# Designing an antibody Fv against a bacterial PC4 domain protein

The target is a bacterial transcriptional coactivator p15 (PC4) C-terminal domain-containing protein.

Target sequence: MADIKFDIVKSFGVISEGKDGWKKEVNLVSWNGRKPKLDIREWDENHEKMSKGITLTASEVAELKKILAGLDEDSFEE

Starting Fv, numbered sequentially along each chain: VH: QVQLVQSGAEVKKPGSSVKVSCKVSGGSINRSGTNWVRQAPGQGLEWMGRIILIPNTVNYAQKFQGRVTITADESTSTAYMELSSLRSEDTAVYYCARMDSSDSLDIWGQGTMVTVSS VL: DIQMTQSPSSLSASVGDRVTITCQASQDVDDILNWYQHKPGKAPNLLISDASKLATGVPSRFSGSGSGTHFTFTISSLQPEDIATYYCQHSELHTPATFGQGTKLEIK

In silico complex, binder last:
Amino acid sequence: MADIKFDIVKSFGVISEGKDGWKKEVNLVSWNGRKPKLDIREWDENHEKMSKGITLTASEVAELKKILAGLDEDSFEE
Amino acid sequence: QVQLVQSGAEVKKPGSSVKVSCKVSGGSINRSGTNWVRQAPGQGLEWMGRIILIPNTVNYAQKFQGRVTITADESTSTAYMELSSLRSEDTAVYYCARMDSSDSLDIWGQGTMVTVSS
Amino acid sequence: DIQMTQSPSSLSASVGDRVTITCQASQDVDDILNWYQHKPGKAPNLLISDASKLATGVPSRFSGSGSGTHFTFTISSLQPEDIATYYCQHSELHTPATFGQGTKLEIK
């Protein structure tokens, strides 16, 4: 029986820190040996446990970069 | 030897809900995906959704978004699929199937007939 | 959700014939494409994963090929026990999966 597997191929950084050593990270992750995708989720300090998260293909990242480049963070203040 | 054993056949009225169980025997539910697939009479196979506890994720087919809820109970190694607001076209055989590290459905439950009639 | 389109919808052939079924994806799915056999009264059975990898215990008369958006499933010499409906499926972790509509195979 082959379990679902993952491999953190590259780490890009931590965008926030949570409780008990958990961190919201941006990584390049390969799931089941497939082509790596950008992955945004919380991980425990040993990368053994994880939260729900989002995966993005290279093309989705390209579109997200355009959207974020146009984002005005002042719009969060109301 | 891993087996998926589903709950028994159900007869339901329109507008009600059904919850089908899928017990994993001889293995753990944690690091495999439990998928739900149905087949209505005269129709093809239709993927409904999947739950994986590690990594923690749930996905639903667009068609069932809002009506289907897939859950799992790790302590009993049992996954559940609940379909609400039942209609006659939801009459089908419902299967659970295990997803492996090759993203394929290699082990299937025996199927659960759900009949929706007034 | 990705659309999977099979061709033909149904097919009739003689024992010993070579049978070919195609599957087309609405977008590039690399080689992440499975084939299943489904006989009445039984659960579906995995035949092929990763477009071409034969599942354990599956007879060598079954094969698959393709990548991207166009995939082919072949039975090299049809046997009586191959009467079934055949489905392609794209399934990748973290995304919704999709079955093709199926191809019903009958023996003449």
């Amino acid at each position: 029986m082959a379990d679902i597997k993952f491999d953190i191929v590259k780490s890009f950084g931590v965008i926030s820190e949570g409780k008990d050593g958990w961190k919201k990270e941006v990584n390049l992750v390969s799931w089941n040996g497939r082509k790596p995708k950008l992955d945004i989720r919380e991980w425990d300090e040993n990368h053994e446990k994880m939260s729900k998260g989002i995966t993005l293909t290279a093309s989705e990242v390209a579109e997200l970069k355009k959207i974020l480049a146009g984002l005005d963070e002042d719009s969060f203040e109301e | 030897q891993v087996q998926l054993v589903q709950s028994g056949a159900e007869v339901k009225k329109p507008g009600s809900s059904v919850k089908v169980s899928c017990k994993v025997s001889g293995g753990s539910i944690n690091r495999s995906g439990t998928n739900w697939v149905r087949q209505a009479p005269g129709q093809g196979l239709e993927w409904m959704g999947r739950i994986i506890l590690i990594p923690n994720t749930v996905n639903y087919a667009q068609k069932f978004q809002g009506r289907v809820t897939i859950t799992a109970d790790e302590s009993t190694s049992t996954a559940y699929m609940e379909l609400s607001s039942l209609r006659s076209e939801d009459t089908a055989v419902y299967y659970c199937a295990r997803m492996d590290s090759s993203d394929s459905l290699d082990i299937w439950g025996q199927g659960t007939m759900v009949t929706v009639s007034s | 959700d990705i659309q999977m389109t099979q061709s033909p919808s149904s097919l009739s052939a003689s024992v010993g014939d070579r049978v070919t079924i195609t599957c087309q994806a609405s977008q590039d799915v690399d080689d992440i494409l499975n084939w299943y056999q489904h006989k009445p009264g039984k659960a579906p059975n995995l035949l092929i994963s990763d477009a071409s990898k034969l599942a354990t215990g599956v007879p060598s008369r079954f094969s698959g090929s393709g990548s991207g958006t166009h995939f082919t499933f072949t039975i090299s010499s049809l046997q009586p026990e191959d009467i079934a409906t055949y489905y392609c499926q794209h399934s990748e972790l973290h995304t919704p999966a999709t079955f093709g509509q199926g191809t019903k195979l009958e023996i003449k």

Every effect described here rests on how a structure prediction model rates the interface, so structures and outcomes alike are computed, not measured.

## Around target Trp31 and Arg34

We start with light His94→Phe in CDR-L3, where the histidine lies against target Trp31 and Thr55 and hydrogen bonds to the tryptophan. The mutant scores above the starting design and becomes the running best. Phenylalanine keeps both neighbours without the hydrogen bond, which suggests that a nonpolar ring suits this spot. Elsewhere, heavy Ile54 reaches target Met50 and heavy Arg31 bonds to the backbone of target Glu48, while heavy Ser101 loses its backbone bond to target Ala2.

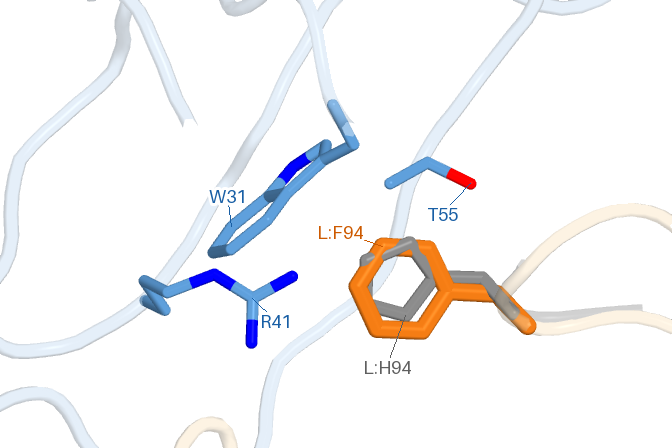
Light His94→Phe, with the old side chain in gray, the new one in orange, and target Trp31, Arg41 and Thr55 in blue. Each close-up shows one of several predicted models, with close polar atoms joined by dashes; a bond that most other predictions lack is treated as absent in the text.

Next comes heavy Pro55→Ile / heavy Arg98→Leu / light Asp30→Ser / light Glu92→Leu. The proline rests on target Trp31 and Met50, the arginine grazes target Met1 and Asp3, and the acids pair with target Lys35 and Lys37, respectively. This combination is expected to be a weaker binder than the running best. Heavy Ile55 keeps the proline's partners and heavy Leu98 meets target Met1, but the salt bridges to the lysines disappear. Their loss is a plausible cause, though the changes cannot be judged separately.

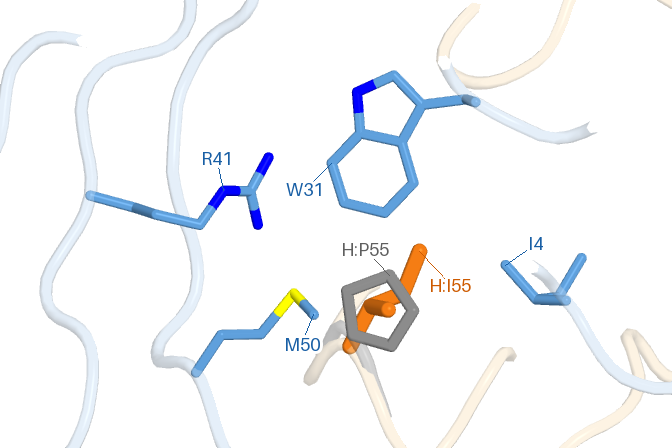
Heavy Pro55→Ile beside target Ile4, Trp31, Arg41 and Met50.

Heavy Ser102→Ile alters a CDR-H3 residue whose backbone hydrogen bonds to target Arg34. It scores below the running best. The bond survives, and light Leu93 even picks up target Asn32, so the contacts do not explain the drop.

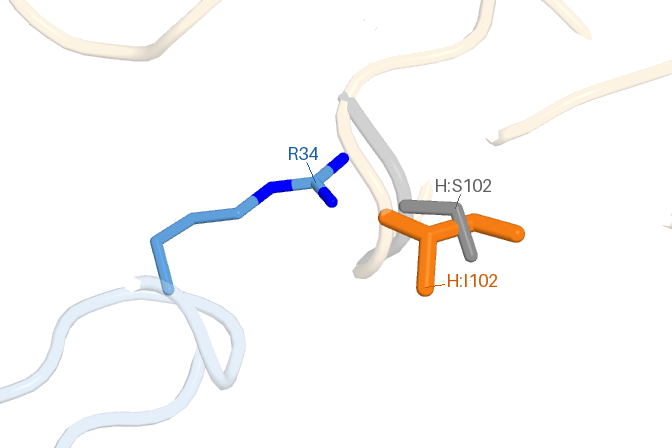
Heavy Ser102→Ile next to target Arg34.

In CDR-H2, heavy Asn56→Arg replaces a side chain that leans on target Lys52. The mutant scores about level with the running best and is not kept. Arginine only brushes that lysine. Heavy Ser101 gains a bond to the backbone of target Met1, but the recently acquired contacts of heavy Arg31 and Ile54 go, so gains and losses may cancel.

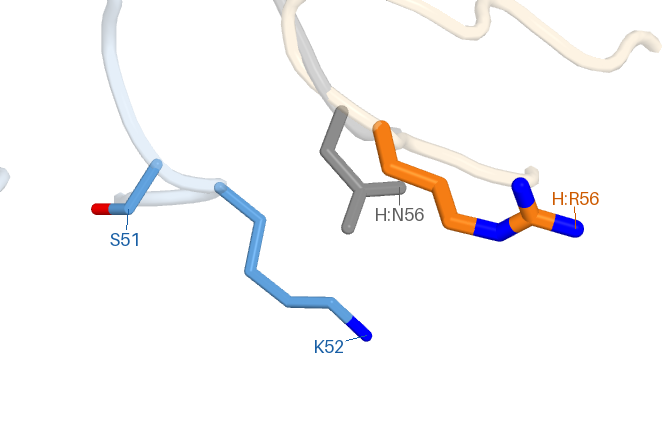
Heavy Asn56→Arg with target Ser51 and Lys52.

Heavy Asp103→Asn neutralizes a CDR-H3 residue that forms a salt bridge with target Arg34 and a hydrogen bond with target Asn32. The prediction is a weaker binder. Asparagine makes only glancing contact with either partner. Since the two side chains are nearly the same size, the carboxylate itself is probably what matters.

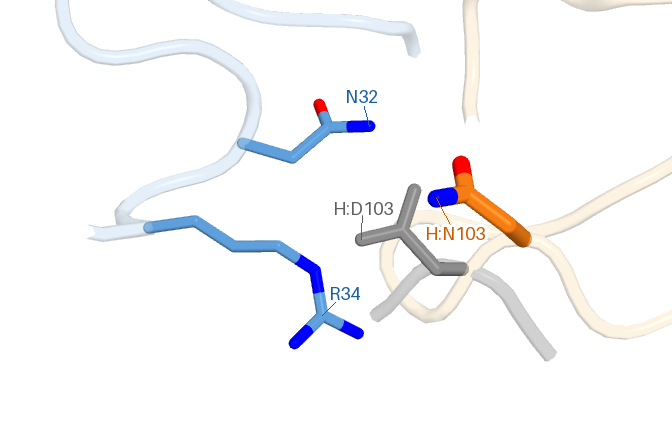
Heavy Asp103→Asn beside target Asn32 and Arg34.

## The target's N-terminus and the heavy loops

Heavy Gly27→Arg adds a long side chain at a CDR-H1 position with no lasting target contact. Predicted binding is essentially unchanged, and glycine stays. Yet the arginine pairs with target Asp3 and bonds to the backbone of target Met1, while heavy Arg98 and Ser101 gain contacts nearby. Chain ends are often mobile, so pinning this one down may cost about as much as it returns.

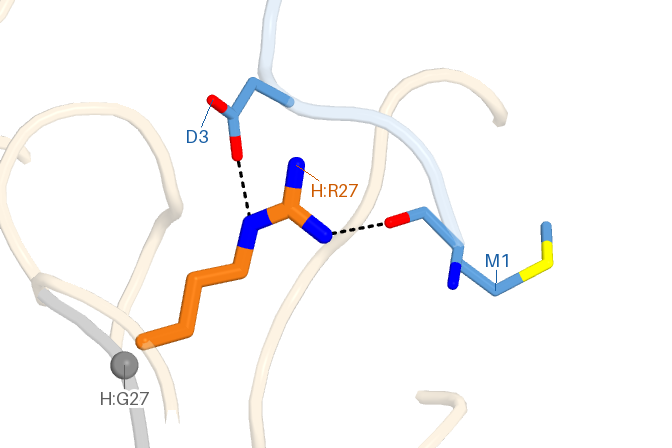
Heavy Gly27→Arg with target Met1 and Asp3.

Heavy Ser102→Glu returns to the serine whose backbone meets target Arg34. This mutant scores alongside the running best and is set aside. Glutamate keeps the backbone bond but forms no salt bridge: placing an acid near an arginine does not ensure that they pair.

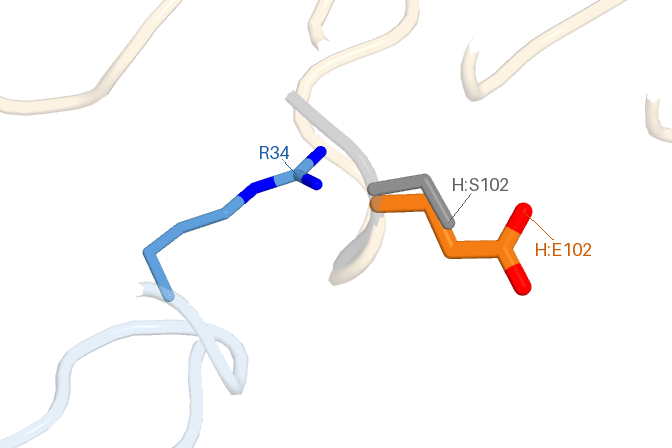
Heavy Ser102→Glu next to target Arg34.

Heavy Pro55→Ala removes the CDR-H2 ring that sits on target Trp31 and Met50. The result is expected to be a stronger binder, and it takes over as the running best. Alanine merely skims target Trp31, Arg41 and the stretch from Met50 to Gly53. Its neighbour, heavy Asn56, now hydrogen bonds to the backbone of target Met50, although heavy Arg31 lets go of target Glu48. A smaller, less constrained residue probably lets the loop settle more favorably.

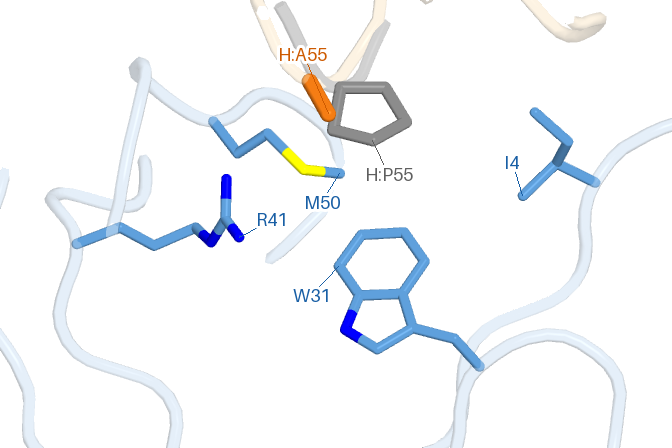
Heavy Pro55→Ala among target Ile4, Trp31, Arg41 and Met50.

At the same lightly engaged position, heavy Ala55→Phe exchanges the methyl group for an aromatic side chain. It scores far below the running best. The ring contacts target Ile4, Phe6, Trp31 and Met50, which looks attractive and does not account for the result. Given that alanine also outscores proline, bulk here may interfere with the seating of the loop.

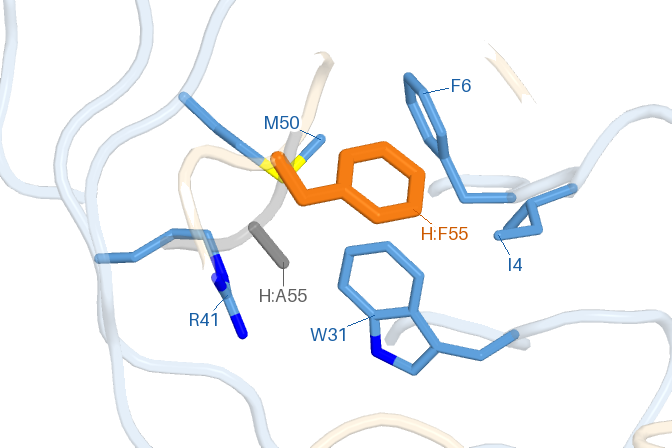
Heavy Ala55→Phe among target Ile4, Phe6, Trp31, Arg41 and Met50.

## CDR-L3 and CDR-H2

Light Thr95→Tyr enlarges a CDR-L3 residue that just reaches target Lys37. There is no appreciable difference from the running best, so threonine remains. The tyrosine hydrogen bonds to target Lys37 and Thr55, but such bonds may do little more than replace those made with water.

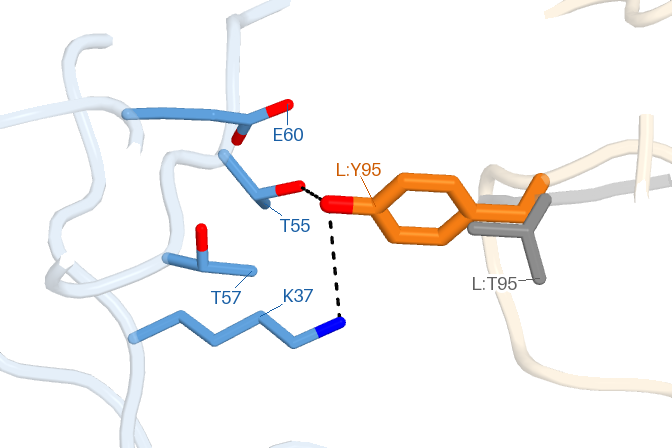
Light Thr95→Tyr with target Lys37, Thr55, Thr57 and Glu60.

Next door, light Phe94→Tyr puts a hydroxyl on the ring lying against target Trp31 and Thr55. The two designs score about the same, and phenylalanine is retained. Tyrosine preserves the packing and adds a hydrogen bond to target Arg41, perhaps just repaying the cost of bringing a polar group into the interface.

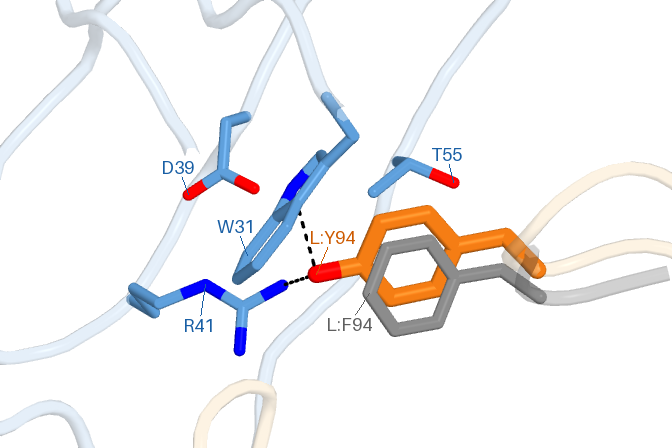
Light Phe94→Tyr beside target Trp31, Asp39, Arg41 and Thr55.

Heavy Asn56→Arg comes up again, with the asparagine now bonded to the backbone of target Met50 and resting on target Ser51 and Lys52. The mutant scores above the running best and is carried forward. Arginine lies along the same serine and lysine, so no new partner explains the gain. The only sequence difference from the earlier attempt is alanine at heavy 55, which may position the loop to make better use of a long side chain.

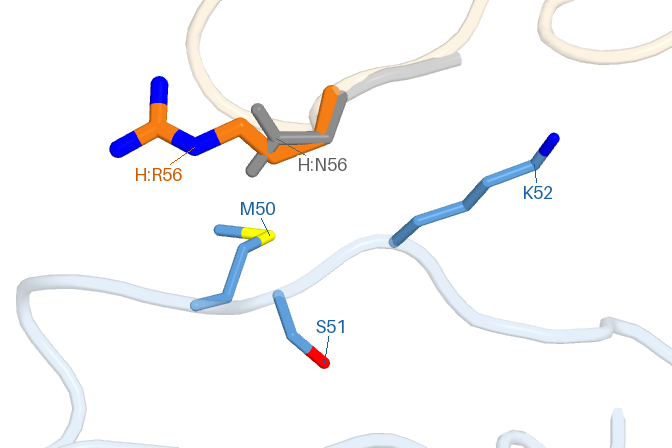
Heavy Asn56→Arg alongside target Met50, Ser51 and Lys52.

The next mutant is heavy Arg31→Trp / heavy Gly33→Phe / heavy Ala55→Asp / heavy Asp103→Asn. The arginine contacts target Asp3 and pairs backbone to backbone with target Ile4, which the glycine grazes. The alanine skims the surface around target Trp31 and Met50, and the aspartate holds target Asn32 and Arg34. A much weaker binder is expected. The model cannot place this Fv on the target with confidence, so there are no new contacts to interpret. Heavy Asp103→Asn was unfavorable alone and may contribute, but its share is unknown.

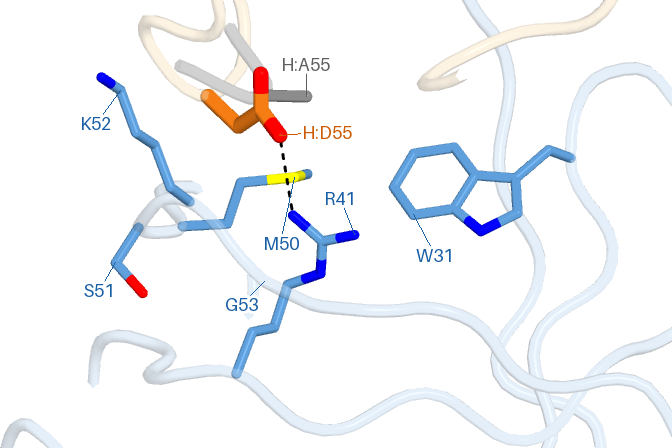
Heavy Ala55→Asp with target Trp31, Arg41, Met50, Ser51, Lys52 and Gly53.

Light Leu93→Gly removes a CDR-L3 side chain that nestles against target Ile4 and Trp31. The mutant scores below the running best. Glycine makes no persistent contact, and the effects spread: heavy Ile54 leaves target Met50, and light Asp31 loses a salt bridge with target Arg34. Lost hydrophobic packing and a looser loop are both plausible reasons.

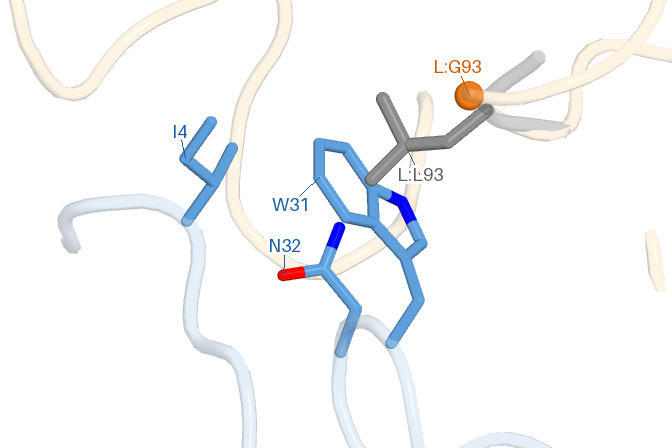
Light Leu93→Gly near target Ile4, Trp31 and Asn32.

Light Leu93→Tyr offers target Ile4 and Trp31 an aromatic ring in place of that leucine. This too is predicted to bind more weakly. Tyrosine keeps the tryptophan but misses the isoleucine, and heavy Ile54 again leaves target Met50. New heavy-chain contacts with target Met1, Ala2 and Trp31 do not compensate. Together, the two replacements suggest that leucine has the shape to span both of its partners.

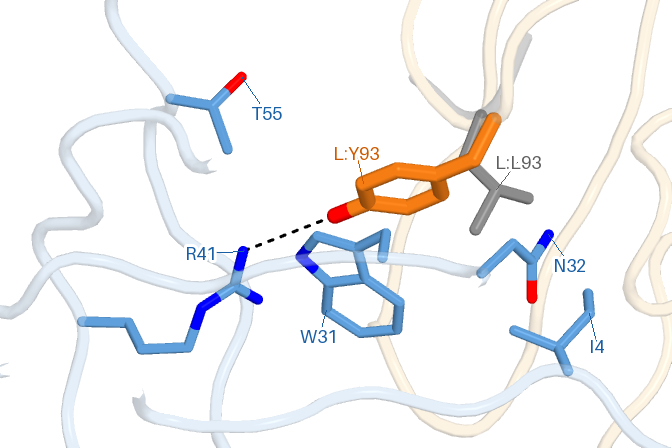
Light Leu93→Tyr among target Ile4, Trp31, Asn32, Arg41 and Thr55.

Heavy Arg56→Gly takes away the side chain running along target Ser51 and Lys52. It scores lower than the running best, so arginine stays. Only a faint contact with the lysine remains, supporting the idea that side-chain packing along this target loop is useful.

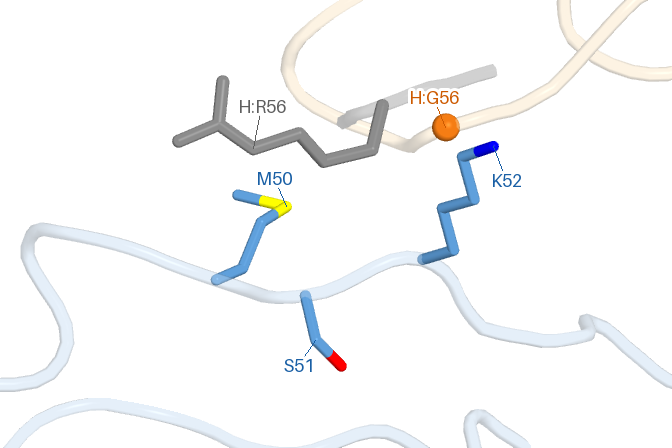
Heavy Arg56→Gly beside target Met50, Ser51 and Lys52.

## The target's aromatic residues and lysines

Both chains change in heavy Arg31→Lys / heavy Ile54→Leu / light Asp30→Glu / light Ser91→Ile. The arginine contacts target Asp3 and the backbone of target Ile4, and the heavy-chain isoleucine rests on target Met50. Neither light-chain residue has a stable target partner at this point. The mutant is expected to be a stronger binder, and all its changes enter the running best.

Heavy Lys31 preserves the arginine's contacts, heavy Leu54 reaches target Phe6 as well as Met50, and light Glu30 pairs with target Lys35. Light Ile91 still has no regular contact. Heavy Val2, Asp100 and Ser101 also engage target Met1, Asn32 and Ala2, respectively. Broader hydrophobic packing and the longer acid's reach are reasonable explanations, but neither is tested alone.

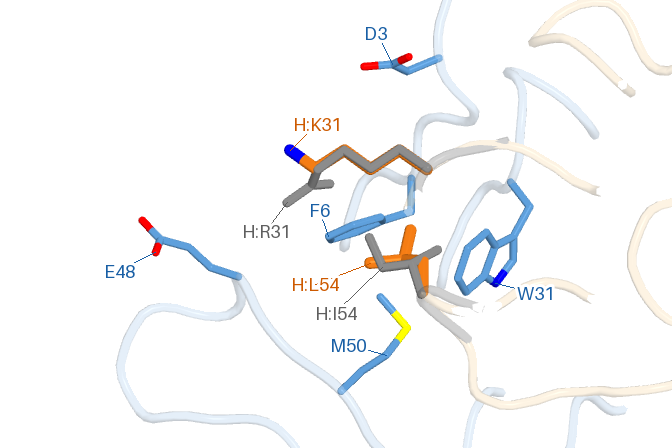
Heavy Ile54→Leu / heavy Arg31→Lys with target Asp3, Phe6, Trp31, Glu48 and Met50.

Light Phe94→Tyr is tried in this background, where the phenylalanine still lies on target Trp31 and Thr55. It scores far below the running best. Tyrosine keeps the packing and hydrogen bonds to target Trp31 and Arg41, and CDR-H2 gains contacts with those same residues. However, light Glu92 loses target Lys37 and light Leu93 loses target Ile4. Accommodating the hydroxyl may now displace CDR-L3, whereas the earlier background tolerated it without those losses.

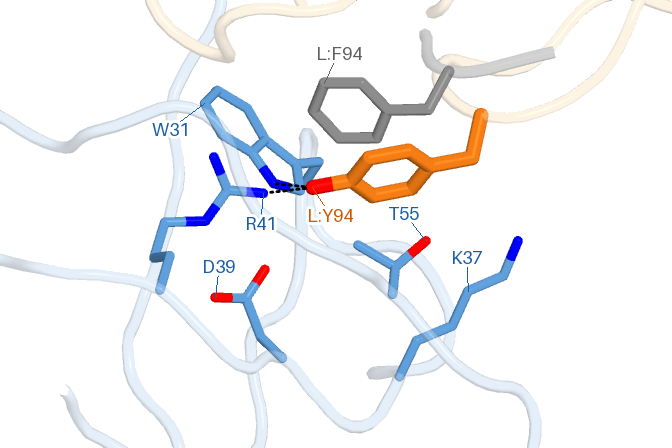
Light Phe94→Tyr with target Trp31, Lys37, Asp39, Arg41 and Thr55.

## The interface as a whole

The best design carries heavy Arg31→Lys / Ile54→Leu / Pro55→Ala / Asn56→Arg and light Asp30→Glu / Ser91→Ile / His94→Phe. It scores far above the start, and its interface is predicted with confidence.

Its sequence: VH: QVQLVQSGAEVKKPGSSVKVSCKVSGGSINKSGTNWVRQAPGQGLEWMGRIILLARTVNYAQKFQGRVTITADESTSTAYMELSSLRSEDTAVYYCARMDSSDSLDIWGQGTMVTVSS VL: DIQMTQSPSSLSASVGDRVTITCQASQDVEDILNWYQHKPGKAPNLLISDASKLATGVPSRFSGSGSGTHFTFTISSLQPEDIATYYCQHIELFTPATFGQGTKLEIK

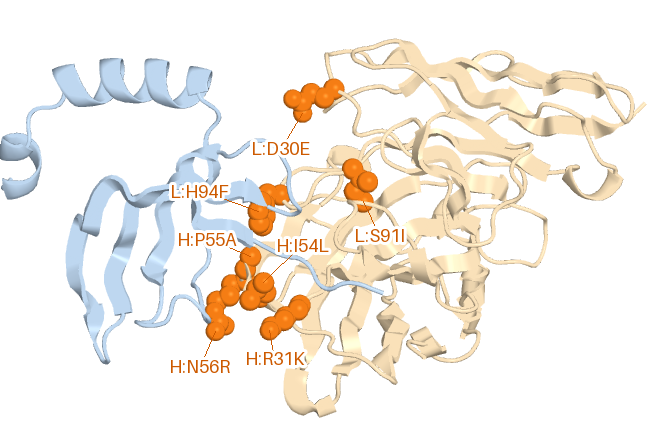
The final complex, with the target in pale blue, the binder in pale orange, and side chains that differ from the start as orange spheres.

The predictions favor well-fitted nonpolar side chains around target Ile4 and Trp31: leucine at light 93 and phenylalanine at light 94. In CDR-H2 they favor a small residue at heavy 55 and, once that is present, arginine at heavy 56 along target Ser51 and Lys52. Heavy Leu54 covers target Phe6 and Met50, though its support comes only from a combined mutant.

Against the target's basic residues, the predictions favor acids. Heavy Asp103 at target Arg34 is the clearest case, joined in the model by light Asp31 and Asp50, while light Glu30 and Glu92 meet target Lys35 and Lys37. Backbone hydrogen bonds from heavy 31 and 101 hold the target's N-terminal segment.

The modelled results argue against neutralizing heavy 103, or placing a large ring at heavy 55, isoleucine at heavy 102, glycine at heavy 56, or glycine or tyrosine at light 93. Extra polar contacts from heavy 27 or light 95 bring no predicted benefit, and tyrosine at light 94 ranges from neutral to very costly, depending on the rest of the binder.